The target was an SHS2 domain-containing protein from Streptomyces, or possibly one domain of it.

Target sequence: MTYAVADLGGGTTEVSVVADGVVQMTGYAGGGEASVGEFTPAQARELATALVRAADEAENLAPSEPVSVKAQDLRRGDVRDGDRSMTVDRVKVDEAISTAHVTWKSDAGRTWTQSYAMDTDIRLRRRGPQAAG

Starting minibinder sequence: SKEEEEAREWREEVLDMIEIVEESLSPAERERNAAVIERAKELVKGLSLAQLKSLAEKLDKNGVAAIRALVQ

This is the structural model for those sequences.
């Protein structure tokens, strides 16, 4: 019995038992070119495990819906939802003027401070590694 | 070259700073400044390294006023 899976590039990967103790995996590159691998049952199971782990990693790296947080609730390590990773370095809330002073840090290590109304919604790609309770 | 690579890095960071300034504005101010902000993002693509560094300093200091000054 042959199992087949389509890939992103218009190719196909086929998997079958071709002999006692031999699992064959054939990749077709859309143009009729093929690559062939033969595996023991143990090696085939190892490959399946690797594929599942890679799929899990790919899903964990996929963009998720941004988390929206009030500027007053930002904390060190929060990552801005944008083209580049701007990370919160420090927040100083001045309740007397309803303002949050947020220091952003770029990937290059430069910092700069922006003032927000305390209740401004800030989109984050992710919260910092340790949320304060 | 080193200068070209540094200019590319600074340009990307300046664009992020402009977006952060835009995000700090009230909804009414965002609407009033939407056109000038988009124009500024286009102008940034053509700035030299020295101009990018100067703009970053002005953005840090003056916020949206620096964006308006760039476009004028």

All structures and binding effects described here came from model predictions, and none was measured in an experiment.

## Variant 1: Glu23→Lys

The Glu23→Lys mutant was predicted to bind far less avidly than the starting design, which served as the first template. Glu23, in the binder's first helix, had formed a salt bridge with the target's Arg80 and rested against its Ile122. The variant could not be placed reliably on the target, so its contacts were unknown. Reversing the charge beside an arginine plausibly turned attraction into repulsion.

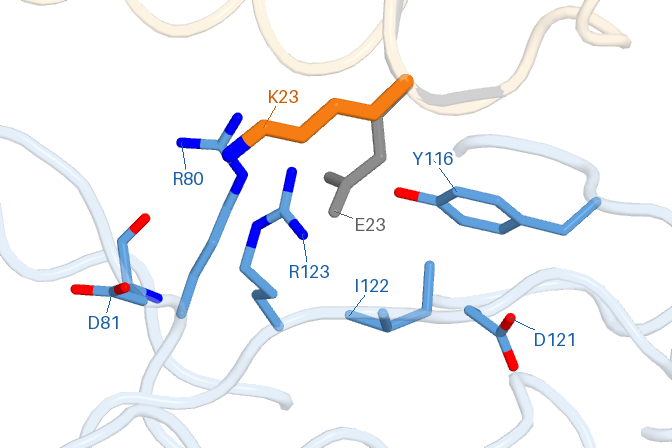
Glu23→Lys laid onto the template's pose near Arg80, Tyr116 and Ile122, with the old side chain gray, the new one orange and target residues blue. Throughout, dashed lines are the polar contacts of just the one model drawn; a bond that most other predictions lack is treated as absent in the text.

## Variant 2: Glu13→Thr

Once Glu13→Thr was introduced, the modelled interaction weakened. In the template, this first-helix glutamate lay against the target's Ser106 and Arg110, making a hydrogen bond to the serine and a salt bridge to the arginine. No dependable pose emerged for the variant. Threonine is shorter and uncharged, and probably could not stand in for the carboxylate.

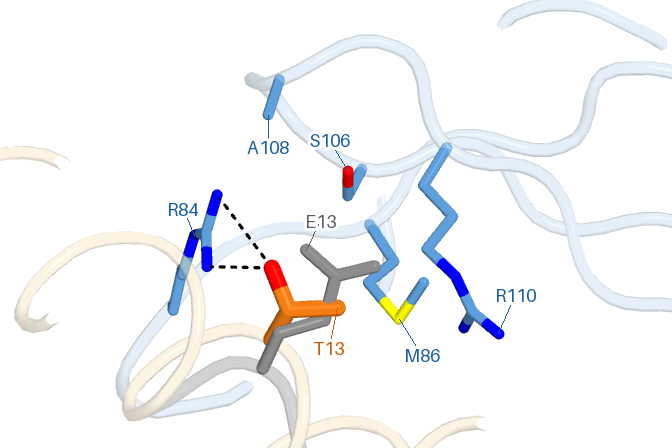
Glu13→Thr, shown with the target's Ser106, Ala108 and Arg110.

## Variant 3: Ile20→Glu

Judged against the template, the Ile20→Glu variant's predicted hold was neither firmer nor looser. Ile20, in the first helix, had nestled among the target's Arg80, Met86, Trp104, Trp112 and Gln114. Glutamate kept all but Trp112, and added a salt bridge to Arg80 and a hydrogen bond to Tyr116.

Elsewhere, binder Asp16 picked up Trp112 and Glu23 left Ile122. Binder Glu19 lost both its salt bridge to Arg80 and its unfavorable closeness to the target's Asp83. Gains and losses appeared to cancel, and the template kept isoleucine.

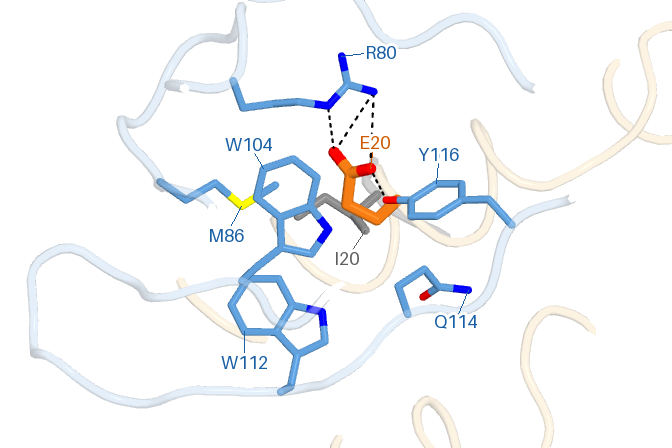
Ile20→Glu among the target's Arg80, Met86, Trp104, Trp112, Gln114 and Tyr116.

## Variant 4: Arg30→Tyr

With Arg30→Tyr, binding was predicted to be comparable to the template's. Position 30 sat in the binder's second helix, and neither side chain made lasting contact with the target, which probably explained the indifference. The swap was not kept.

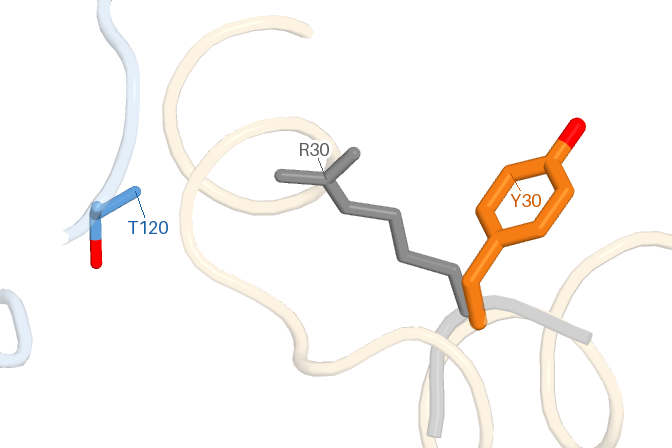
Arg30→Tyr, shown with the target's Thr120.

## Variant 5: Ile20→Val

Benchmarked against the template, the Ile20→Val variant ranked lower for predicted binding. Its position on the target was uncertain. Valine is a carbon shorter than isoleucine and may have fallen short of the patch around the target's Met86 and Trp104. Unlike glutamate, it had no polar group with which to compensate.

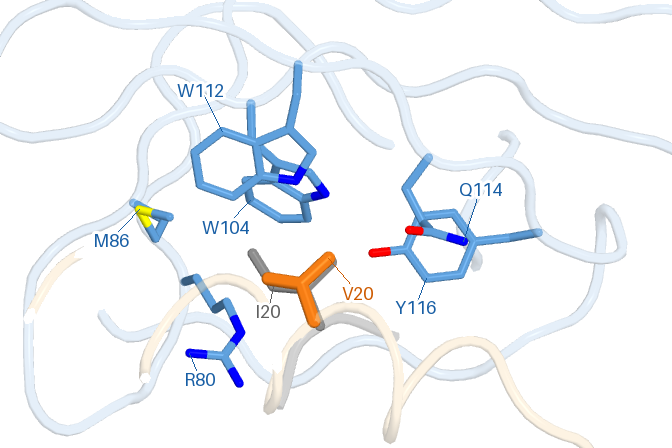
Ile20→Val, shown with the target's Arg80, Met86, Trp104, Trp112 and Gln114.

## Variant 6: Met17→Phe

The Met17→Phe mutant was expected to bind more avidly than the template. At this first-helix position, both side chains leaned on the target's Trp112, so no new partner accounted for the gain. A flat, rigid aromatic ring may simply have fitted the tryptophan better than flexible methionine did. This variant became the template.

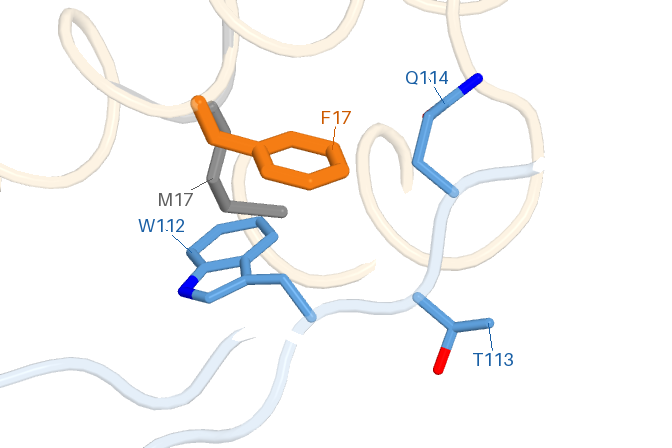
Met17→Phe beside the target's Trp112, Thr113 and Gln114.

## Variant 7: Glu13→Gly

Once Glu13→Gly was introduced, the predicted interaction weakened sharply. In the new template, Glu13 touched the target's Trp112 as well as bonding to Ser106 and Arg110. The variant yielded no trustworthy binding geometry. Glycine has no side chain to make those contacts, and its flexibility may also have destabilized the helix.

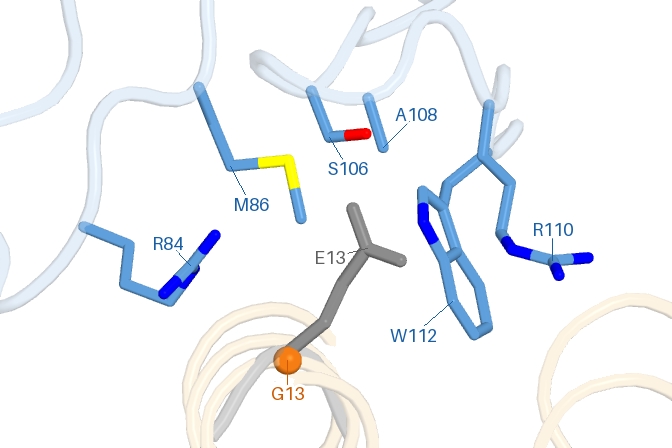
Glu13→Gly laid onto the template's pose, with the target's Ser106, Arg110 and Trp112.

## Variant 8: Glu13→Ile

Against the template, the Glu13→Ile variant's computed hold was much looser. Again the binder could not be positioned with any certainty. Isoleucine offered bulk, but could neither accept a hydrogen bond from the target's Ser106 nor pair with its Arg110. Together with threonine and glycine, it suggested that this site depended on glutamate's reach and charge.

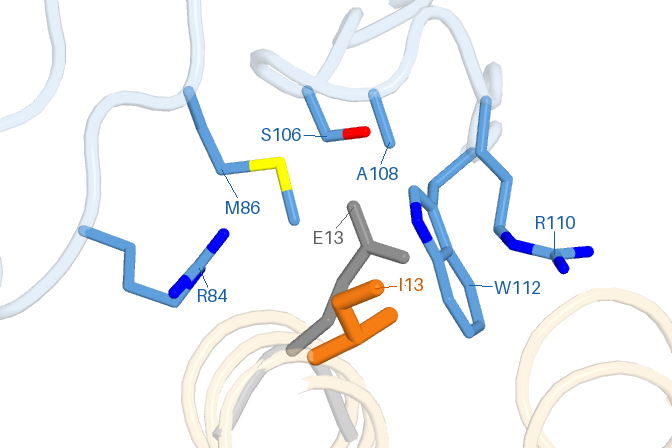
Glu13→Ile laid onto the template's pose, with the target's Ser106, Arg110 and Trp112.

## Variant 9: Glu23→Leu

With Glu23→Leu, modelled binding was about equal to the template's. The salt bridge to the target's Arg80 disappeared, and leucine settled against its Tyr116 instead. Binder Ile20 gained a backbone hydrogen bond to Tyr116, while binder Ser24 lost its hydrogen bond to the target's Gln114.

The salt bridge thus seemed replaceable by hydrophobic contact, and lysine's earlier penalty probably reflected more than the loss of that bridge. The template retained Glu23.

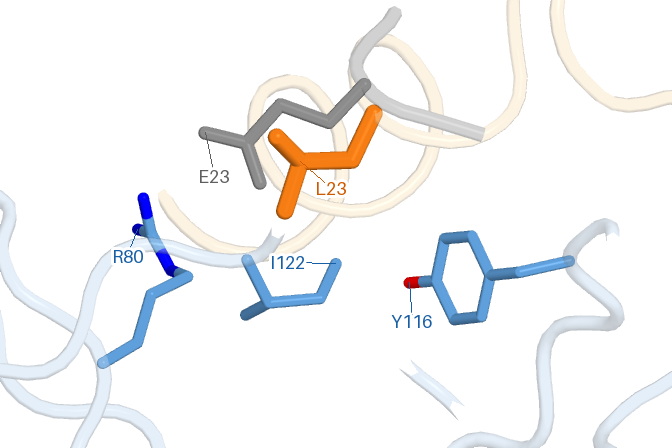
Glu23→Leu near the target's Arg80, Tyr116 and Ile122.

## Variant 10: Glu9→Ser

Benchmarked against the template, the Glu9→Ser variant ranked higher for predicted binding. Glu9, early in the first helix, had no persistent partner on the target, whereas serine formed a hydrogen bond with the target's Arg110. Although glutamate might seem the natural match for arginine, the short hydroxyl side chain was apparently better placed here. Ser9 joined Phe17 in the template.

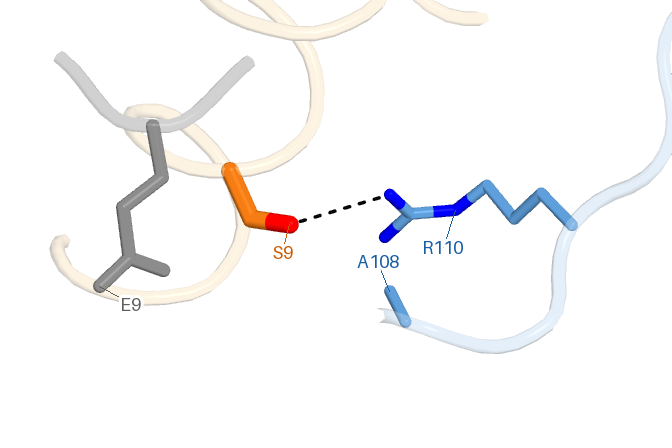
Glu9→Ser beside the target's Ala108 and Arg110.

## Variant 11: Asp60→Lys

The Asp60→Lys mutant was predicted to bind more avidly than the template. Asp60, in the binder's third helix, had been hydrogen-bonded to the backbone of the target's Thr113. Lysine gave up that bond and lay against the target's Trp112. Its long aliphatic stem and positive tip both suit an aromatic ring, which may have outweighed the lost bond. Lys60 was carried forward.

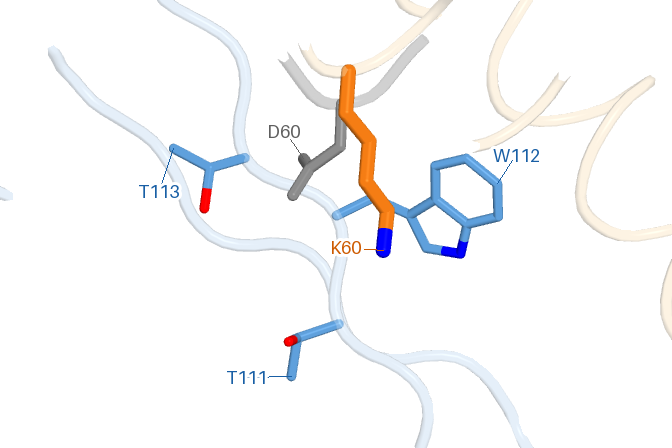
Asp60→Lys, shown with the target's Thr111, Trp112 and Thr113.

## Variant 12: Phe17→Met

Once Phe17→Met was introduced, restoring the original residue, the computed interaction weakened greatly. In this template, Phe17 spanned the target's Trp112, Thr113 and Gln114, but methionine reached only Trp112. Binder Ile20 gained contact with that tryptophan, while binder Trp10 and Glu13 lost theirs, including a hydrogen bond from Glu13. The phenyl ring therefore seemed to help seat its neighbors as well as make contacts of its own.

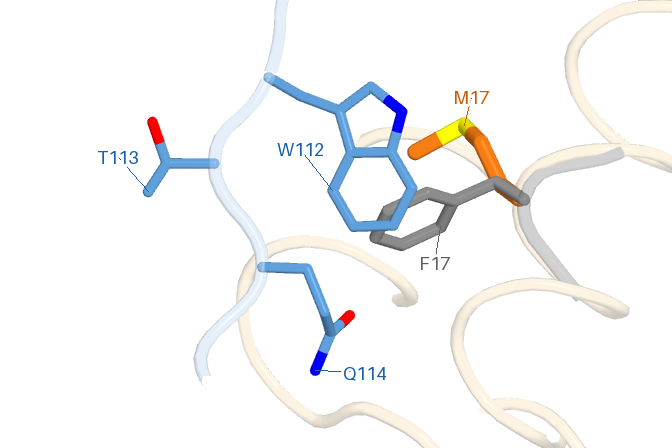
Phe17→Met against the target's Trp112, Thr113 and Gln114.

## Variant 13: Phe17→Ile

Judged against the template, the Phe17→Ile variant's predicted hold was looser. Isoleucine still met the target's Trp112 but missed Thr113 and Gln114, and binder Glu13 again lost its packing and hydrogen bond with the tryptophan. Binder Trp10 kept its contact this time, perhaps explaining why the penalty was smaller than with methionine. Hydrophobicity alone did not appear to be enough.

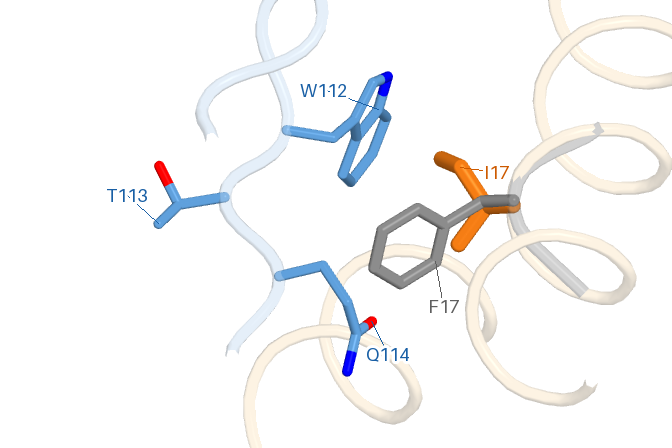
Phe17→Ile against the target's Trp112, Thr113 and Gln114.

## Variant 14: Glu23→His

With Glu23→His, binding was expected to be far poorer than the template's. By this stage, Glu23 paired with the target's Arg80, touched Ile122 and hydrogen-bonded to the backbone of Arg123. Histidine only grazed the target's Arg80 and Thr120. It apparently supplied neither glutamate's charge pairing nor the substitute packing that leucine had found on Tyr116.

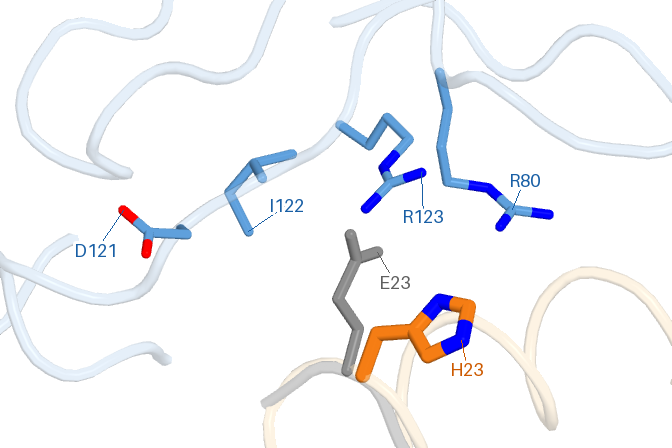
Glu23→His near the target's Arg80, Ile122 and Arg123.

## Variant 15: Phe17→Leu

Benchmarked against the template, the Phe17→Leu variant ranked much lower for predicted binding. Leucine retained contact with the target's Trp112 but not with Thr113 or Gln114. Binder Trp10 came away from Trp112, Glu13 lost its hydrogen bond to the same residue, and Glu12 lost a salt bridge to the target's Arg84. Like methionine and isoleucine, leucine seemed unable to replace the broad aromatic surface that supported the surrounding contacts.

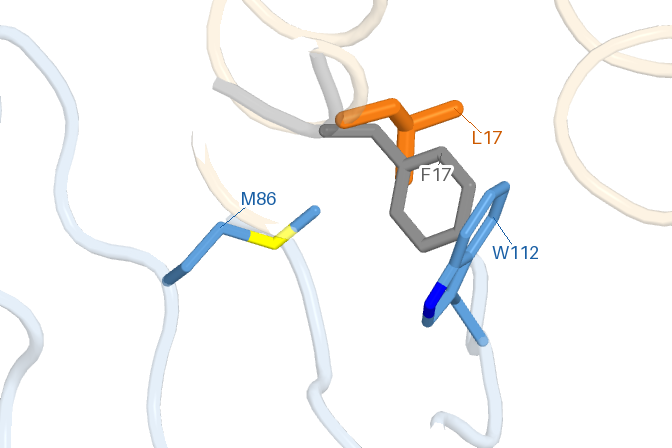
Phe17→Leu with the old binder laid onto the new pose, beside the target's Met86 and Trp112.

## Variant 16: Ile20→Arg

The Ile20→Arg mutant was predicted to bind far less avidly than the template. Ile20 had been resting against the target's Arg80, Trp104 and Gln114. Arginine kept Arg80 and Trp104 but brought its positive charge close to that of Arg80. Binder Glu12 also lost its salt bridge to Arg84, and binder Glu23 lost its contacts with Ile122 and Arg123. Since glutamate had been tolerated here in an earlier template, charge repulsion was a likely cause, perhaps compounded by bulk.

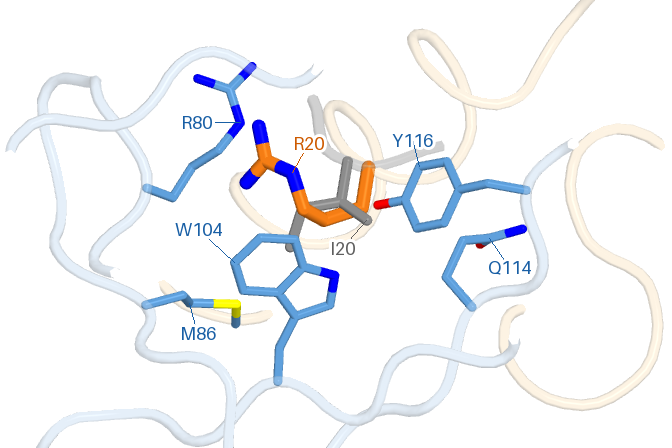
Ile20→Arg among the target's Arg80, Trp104 and Gln114.

## Variant 17: Val21→Ile

Once Val21→Ile was introduced, the modelled interaction strengthened. Both valine and isoleucine at this first-helix position merely brushed the target's Gln114, so direct contact did not explain the gain. The new contact was a backbone hydrogen bond from binder Glu12 to the target's Arg84, some distance along the helix. The added carbon may have subtly altered how the helix sat. The swap was kept.

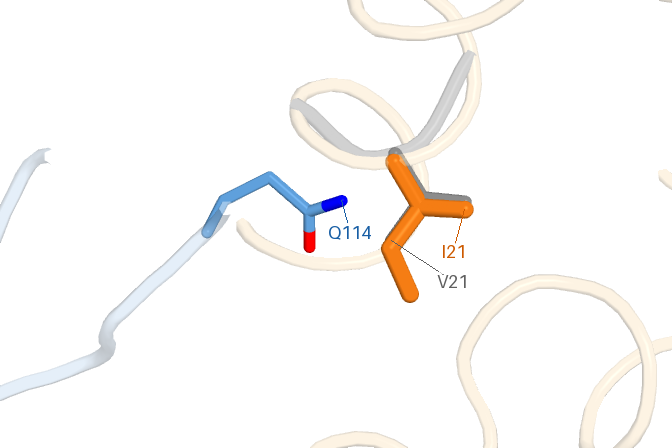
Val21→Ile beside the target's Gln114.

## Final design and target preferences

The best design carried Glu9→Ser + Met17→Phe + Val21→Ile + Asp60→Lys. It ranked far above the starting design for predicted binding, and its interface was modelled with confidence.

Final minibinder sequence: SKEEEEARSWREEVLDFIEIIEESLSPAERERNAAVIERAKELVKGLSLAQLKSLAEKLKKNGVAAIRALVQ

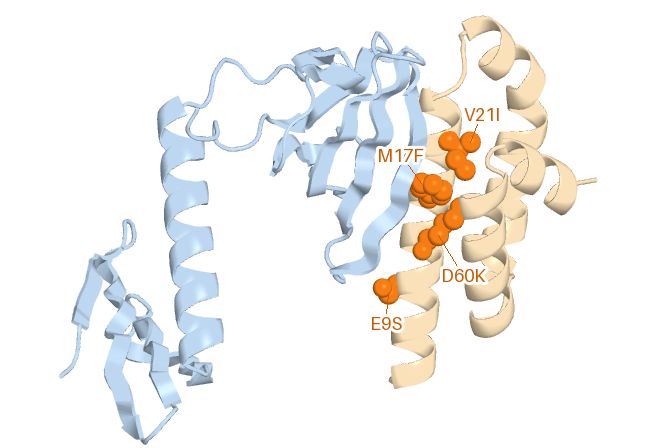
The whole final complex, with the target pale blue, the binder pale orange and the side chains that differ from the start as orange spheres.

The binder's first helix carried most of the interface, lying against the target's strands and an adjoining loop. Around the target's Trp112, the predictions favored an aromatic ring at binder position 17, backed by lysine at 60 in the third helix. Binder Trp10 and Ala56 also touched this tryptophan, though neither was varied. Isoleucine was preferred over valine at 21, for reasons the contacts left unclear.

At the target's Ser106 and Arg110, the predictions favored glutamate at binder position 13, with serine at 9 adding a hydrogen bond to the arginine. Near the target's Arg80, they favored hydrophobic side chains with enough reach, or acidic ones: isoleucine or glutamate at 20, and glutamate or leucine at 23. Binder Glu12 and Asp16 met the target's Arg84, Glu19 paired with Arg80, and Ser24 hydrogen-bonded to Gln114, but their importance went untested.

The predictions argued against positive charge facing Arg80 from positions 20 or 23, histidine at 23, shortening Ile20 to valine, nonaromatic replacements for Phe17, and trading Glu13 for a shorter or uncharged side chain.